Scientist: The target is a toxin-antitoxin system protein from the Patescibacteria group.

Target sequence: MKKDFKKWHTAKESIHYQPDDPGIYFRERDIWWSRLGVNIGFEQDGKGESFSRPVLIIKKFNQFLFWAVPLSGRLKENPYYVECVCSDGRTRAAMISQLRLISSKRLTDKIGFADSTSLRAIKKAIKALL

Starting minibinder sequence: SLIDRLLRESDDPPAAATVIAFAINLRAARAGEGEDPDERYRQDGGDPDALPEVRRAAEEVLDEADREQ

This is the structural model for those sequences.
């Protein structure tokens, strides 16, 4: 691990190329509609590559970059789906294996926020994956 | 946790966050439960020239996680 800190410098450069949008105001625990990108399996002619899905913001690194997990309306009994009780009255599944570092530019509309018990369980489950 | 330590020790927490997320995605993909982490990295706007280094770093995170388990 220690001898690989120079590899972190290489990963650092790739992150700097992502565009940022400081106009979106978001917080940890928030749930937002987010343009997560390409759905290759269902691409249409000339449509491109984005679809929108709710995400739960796990950790904000700065005003431009954060970890998020996508949310699904379908609950499944497996270790990668963790229940998320949302302030809009819905219960969704956080797909923790799909944790991503993404830009605030992808956020469009706030849906609400996760309840504190769900957020704690989701964070614990993420940490347990490593 | 390993995640907390990696973030705390990094000179560049967003870079560490990318590698940690990649490692989680890679572990899930190897278990048959995840999507291709390389493709996800590209969809998230990652630099394609840096991908091999990010993957190598993520593999070392998984090796470290296994030693601590």
């Amino acid at each position: 691990m220690k001898k690989d800190f120079k590899k972190w410098h290489t990963a650092k450069e790739s992150i700097h190329y992502q565009p940022d949008d400081p106009g979106i105001y978001f917080r940890e625990r928030d749930i937002w509609w987010s343009r997560l990108g390409v759905n290759i399996g269902f691409e249409q002619d000339g449509k491109g590559e984005s679809f929108s899905r709710p995400v739960l913001i796990i950790k904000k690194f700065n005003q431009f970059l954060f970890w998020a997990v996508p949310l699904s309306g379908r609950l499944k009994e497996n270790p990668y789906y963790v229940e998320c009780v949302c302030s809009d009255g819905r219960t969704r599944a956080a797909m923790i294996s799909q944790l991503r570092l993404i830009s605030s530019k992808r956020l469009t509309d706030k849906i609400g926020f996760a309840d504190s018990t769900s957020l704690r369980a989701i964070k614990k489950a993420i940490k347990a994956l490593l | 946790s390993l995640i907390d330590r990696l973030l705390r020790e990094s000179d560049d927490p967003p870079a560490a966050a990318t590698v940690i997320a990649f490692a989680i995605n890679l572990r899930a993909a190897r278990a048959g439960e995840g999507e291709d982490p390389d493709e996800r990295y590209r969809q998230d706007g990652g630099d394609p020239d840096a991908l091999p280094e990010v993957r190598r770093a993520a593999e070392e995170v998984l090796d470290e996680a296994d030693r601590e388990q």

Colleague: All the structures and outcomes here are computed predictions, with no binding measured.

Scientist: Is binding to the target enhanced by the binder's I20V variant?

Colleague: No, it is predicted to be greatly diminished. I20, in the binder's second helix, rests against target W67. Valine is also branched and hydrophobic but one carbon shorter, and with it the binder has no reliable placement. The extra reach may be needed to meet the tryptophan ring, so I20 stays.

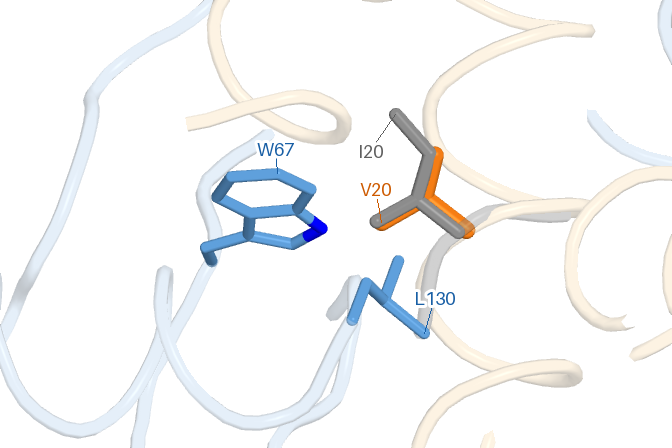
I20V is shown with the old side chain in gray, the new one in orange, and target W67 and L130 in blue. The close-ups each come from a single predicted structure, whose polar contacts are dashed; the text follows the consensus of the predictions, so the two can differ.

Scientist: Could you help me understand the effect of R67W on how well the binder recognises the target?

Colleague: Predicted recognition suffers badly. Binder R67, in the fourth helix, has no lasting contact with the target, yet tryptophan there leaves the binding mode uncertain. The contacts don't explain this, and the swap is dropped.

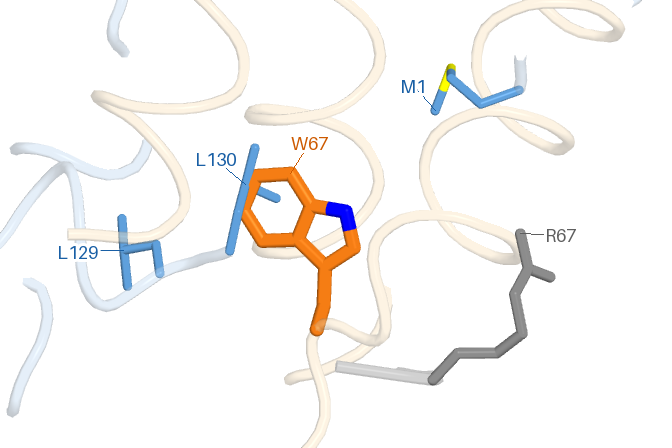
R67W is shown with target M1, L129 and L130.

Scientist: Give me a call on A15E: keep, cut, or indifferent?

Colleague: Cut; modelled binding worsens sharply. A15, in the binder's second helix, makes no consistent target contact, and the glutamate variant finds no convincing fit. The target's helix around H9 lies nearby, so a longer, charged side chain may be hard to accommodate.

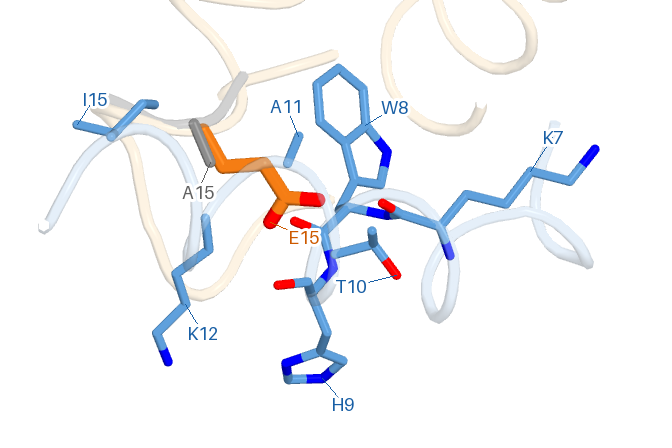
A15E is shown with target residues including W8, H9, A11 and K12.

Scientist: Does R40Y make this a weaker binder of the target?

Colleague: Yes, much weaker in the prediction. R40, in the binder's third helix, hydrogen bonds to the backbone of target S97 and lies against target Q98 and R100, despite sharing R100's positive charge. Tyrosine holds none of these contacts. The binder shifts, separating its P14 from target L65 and its I24 from target S97. Any relief from repulsion seems outweighed by the lost contacts, so R40 stays.

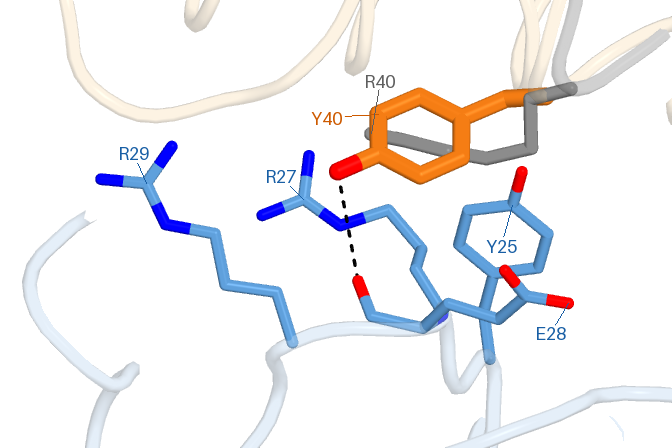
R40Y is shown in the variant's pose with target Y25, R27, E28 and R29.

Scientist: Is binding enhanced by R40E?

Colleague: No, computed binding is greatly diminished. A negative charge might seem a natural partner for target R100, but glutamate makes no stable contact in arginine's place. The binder moves, losing its A17 packing with target L101, its Q43 backbone hydrogen bond to target R106, and its D44 salt bridge with target R100. The starting sequence remains the best design so far.

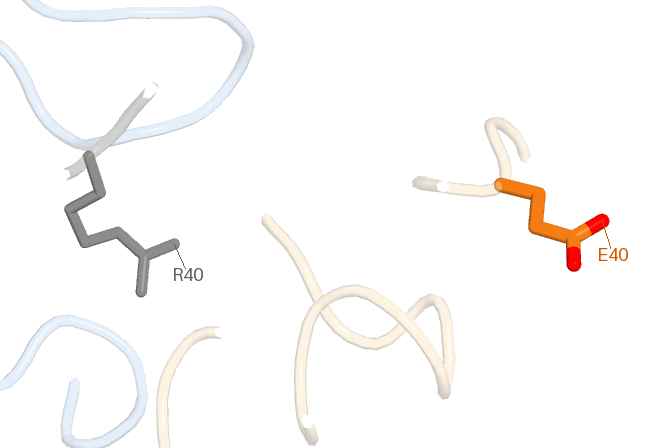
R40E is shown with no target residue close enough to draw.

Scientist: I wonder what Y41H does to recognition of the target.

Colleague: Recognition is predicted to suffer, so Y41 stays. Neither tyrosine nor histidine steadily touches the target from this position in the third helix. Still, the binder shifts: its S1 leaves target K127, its R40 moves away from target R100, and its Q43 loses the backbone hydrogen bond to target R106. Tyrosine may support the binder's own fold, helping to position its neighbours.

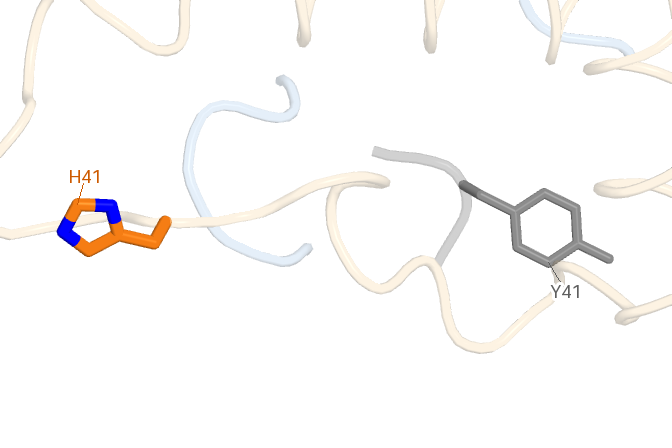
Y41H is shown without target residues, as none lies within drawing range.

Scientist: What's your call on A31E: keep, cut, or indifferent?

Colleague: Keep; predicted binding improves. A31, at the end of the binder's second helix, only grazes target Y80, whereas glutamate reaches it with a hydrogen bond. Binder E33, in the adjoining loop, also gains a hydrogen bond to target N78. Carboxylates are good acceptors for hydroxyl and amide groups, so these bonds plausibly secure this edge of the interface. The A31E variant becomes the best design so far.

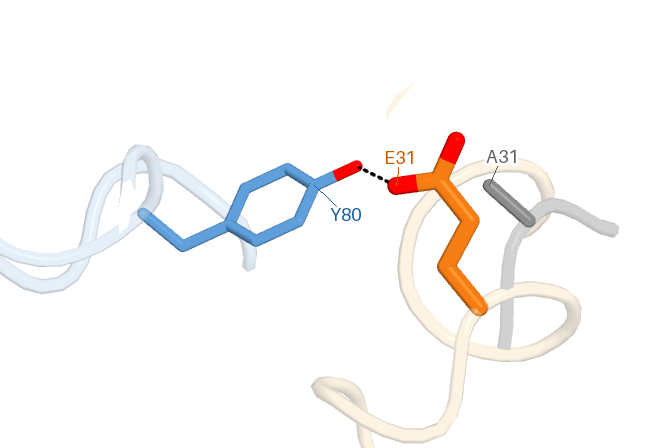
A31E is shown with target Y80.

Scientist: Does E31K make that design a weaker binder?

Colleague: Yes, it is expected to be far weaker. Binder E31 hydrogen bonds to target Y80, while the lysine variant has no dependable bound arrangement. Lysine is long too, but its charged amine cannot accept a hydrogen bond. Taken with alanine, that suggests the position needs both reach and an acceptor. E31 carries forward.

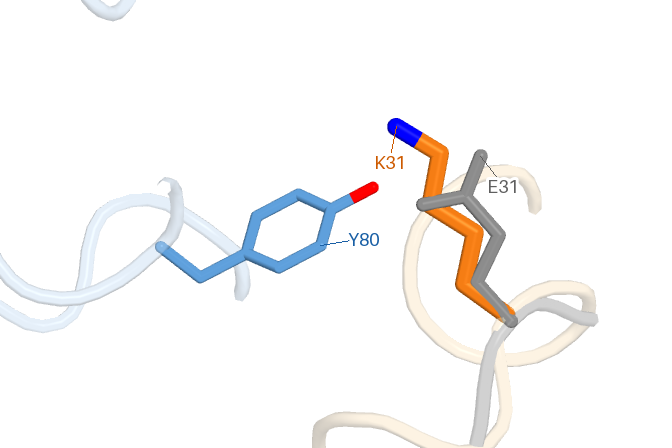
E31K is shown with target Y80.

Scientist: Is binding enhanced by the I24L swap?

Colleague: No, it falls steeply in the prediction. I24, in the binder's second helix, nestles against target S97, L129 and L130. With leucine, the complex is no longer well defined. The two side chains are the same size but branch at different carbons, so this patch probably selects for shape as well as hydrophobicity. I24 stays.

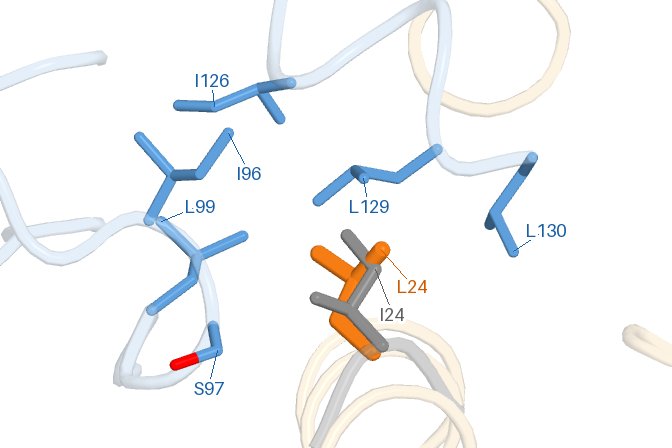
I24L is shown with target I96, S97, L99, I126, L129 and L130.

Scientist: Help me understand how D44Y affects recognition.

Colleague: Modelled recognition suffers greatly. In the best design so far, D44 in the third helix sits against target R100 and I102. Tyrosine keeps that packing, extends it to target R106, and hydrogen bonds to target N39 and R100. However, binder A17 loses target L101, and binder Q43 loses its backbone hydrogen bond to target R106. The bulky ring may gain local contacts at the expense of the wider fit, and the swap is discarded.

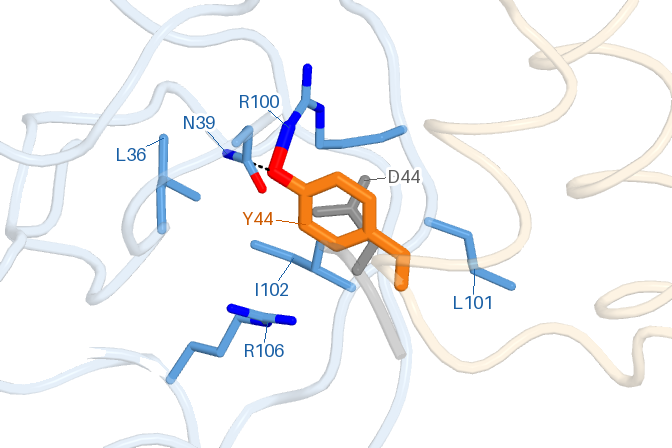
D44Y is shown with target residues including N39, R100, I102 and R106.

Scientist: And D44N: keep, cut, or indifferent?

Colleague: Cut; computed binding is far worse. Asparagine is about the size of aspartate, yet the fit against target R100 and I102 gives way to an uncertain placement of the whole binder. Both replacements here remove a negative charge beside target R100, which suggests that the charge matters.

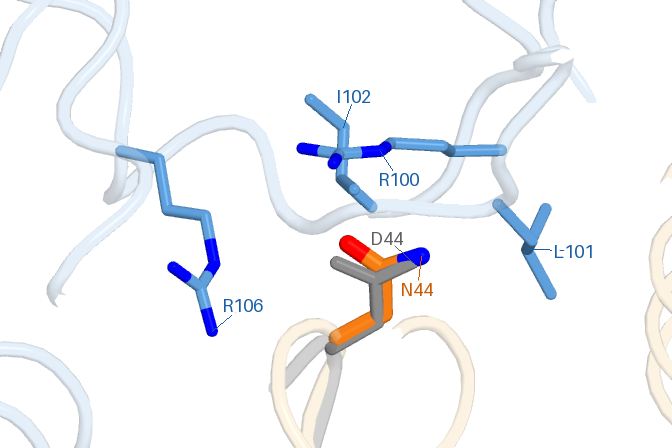
D44N is shown with target R100, L101, I102 and R106.

Scientist: Does E33S weaken binding?

Colleague: Yes, predicted binding is much weaker. From its loop, binder E33 hydrogen bonds to target N78 and leans on target Y80. Serine maintains neither contact, probably because it is too short. Binder A28 also loses its packing with target S97, and a contact gained between binder I3 and target K127 apparently cannot compensate. E33 stays.

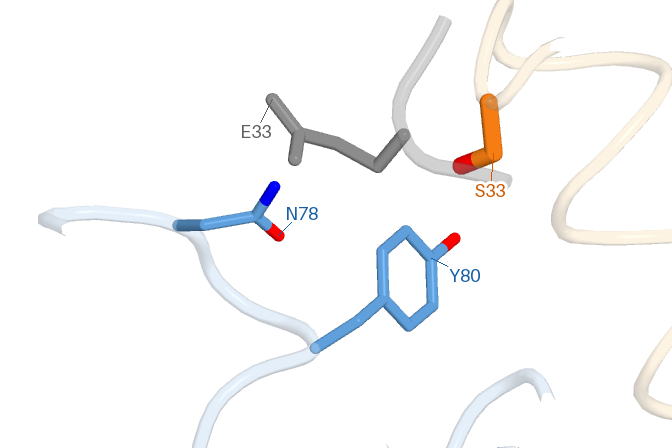
E33S is shown with target N78 and Y80.

Scientist: Does the I20Y variant enhance binding?

Colleague: No, binding is expected to drop severely. Where binder I20 meets target W67, tyrosine introduces a large ring with a polar tip, and no clear docking emerges. Since the smaller valine also fares poorly, the likely requirement is a close match in size and shape. The binder keeps I20.

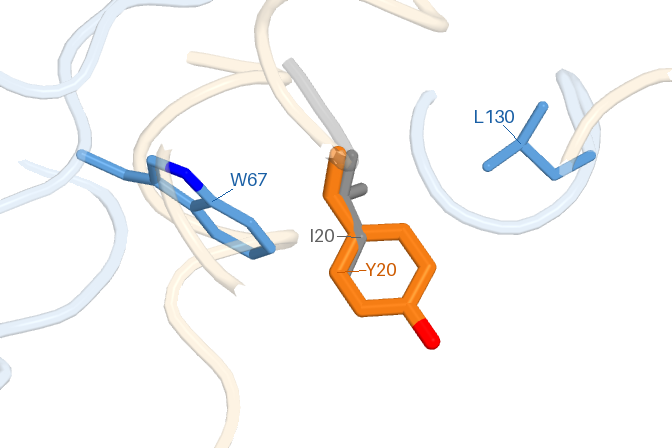
I20Y is shown with target W67 and L130.

Scientist: How does R40W affect the binder's recognition of the target?

Colleague: It suffers heavily in the prediction. In the best design so far, binder R40 lies against target R100, putting two positive charges together. Tryptophan removes one charge but yields no trustworthy pose. As with tyrosine at this position, a broad, rigid ring may fit poorly, and this step is not carried forward.

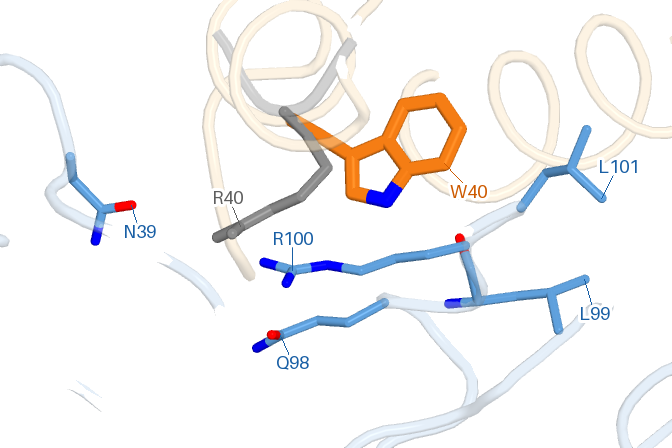
R40W is shown with target N39, Q98, L99, R100 and L101.

Scientist: Give me a call on R40I: keep, cut, or indifferent?

Colleague: Keep; modelled binding improves. Isoleucine preserves the packing against target R100 without arginine's like charge. The binder shifts, and its Q43 gains contact with target G37 and a hydrogen bond to target R100. Meanwhile, binder I24 loses target S97, and binder E39 loses the target's own I40. Tyrosine, glutamate and tryptophan also remove the positive charge, so the benefit probably depends on a compact hydrophobic side chain that can still lie along target R100. The best design so far now carries A31E and R40I.

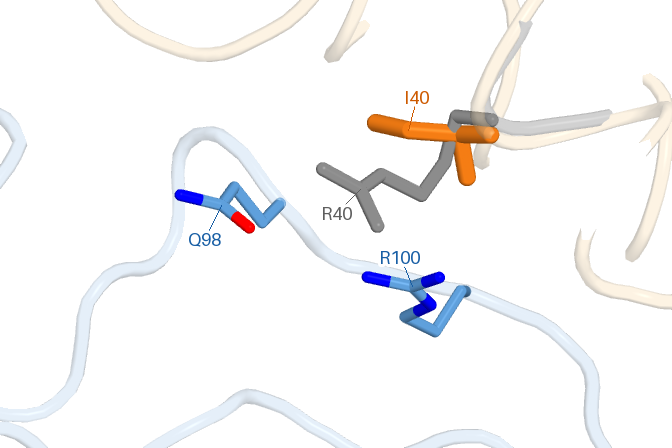
R40I is shown in the variant's pose with target Q98 and R100.

Scientist: Does Q43M make this a weaker binder?

Colleague: Yes, it is predicted to be far weaker. Q43, in the binder's third helix, touches target G37, hydrogen bonds to target R100 and makes a backbone hydrogen bond to target R106. With methionine, the binder's position is unresolved. Methionine has similar reach but lacks the amide, so losing the side chain's hydrogen bonding is a plausible cause. Q43 stays.

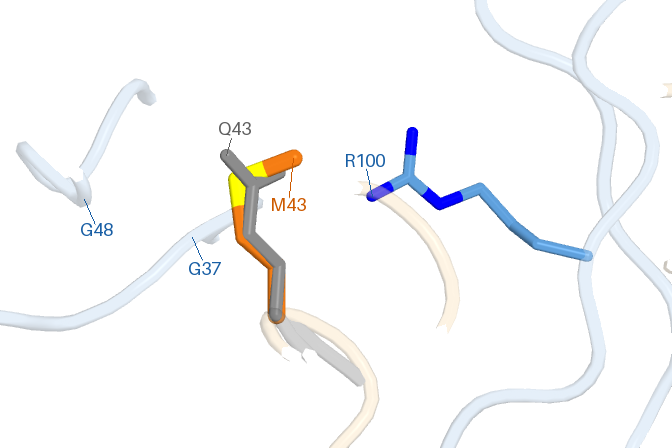
Q43M is shown with target G37, G48 and R100.

Scientist: Which design is best overall?

Colleague: The one with A31E and R40I. Its predicted binding is far better than the starting design's, and its interface is modelled with confidence.

Final sequence: SLIDRLLRESDDPPAAATVIAFAINLRAAREGEGEDPDEIYRQDGGDPDALPEVRRAAEEVLDEADREQ

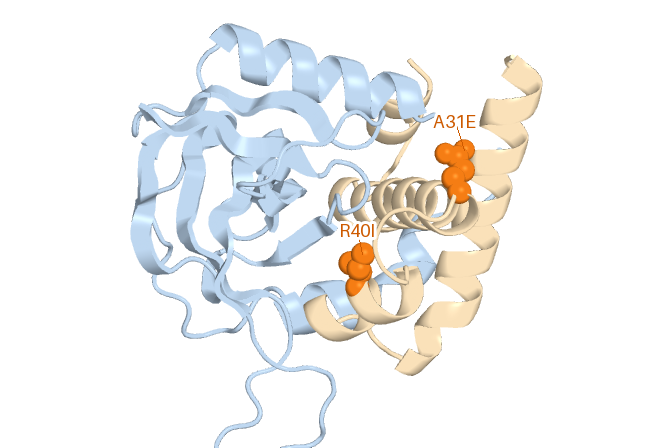
The whole final complex is shown with the target in pale blue, the binder in pale orange, and the A31E and R40I side chains as orange spheres.

Scientist: So what does this target want from a binder?

Colleague: The predictions favor a closely fitted hydrophobic centre. Binder I3, L7, A17 and I20 gather around target W67, while binder A21 meets target L99 and binder I24 meets target L129 and L130. Of these binder positions, only 20 and 24 are varied, and both prefer isoleucine to the alternatives tried. Binder N25 and R27 add hydrogen bonds to the target's backbone, and binder D4 forms a salt bridge with target K127, though no swap tests their importance.

Around that centre, the predictions favor glutamates at binder positions 31 and 33 to reach target Y80 and N78. Near target R100, they favor a binder with a compact hydrophobic side chain at 40, a hydrogen-bonding amide at 43 and a small acidic residue at 44.

They argue against aromatic rings or glutamate at binder position 40, neutral replacements at 44, methionine at 43, lysine at 31, a short side chain at 33, and reshaping 20 or 24. They also discourage treating a position as free just because it lacks a steady target contact: A15E, Y41H and R67W all lower predicted binding.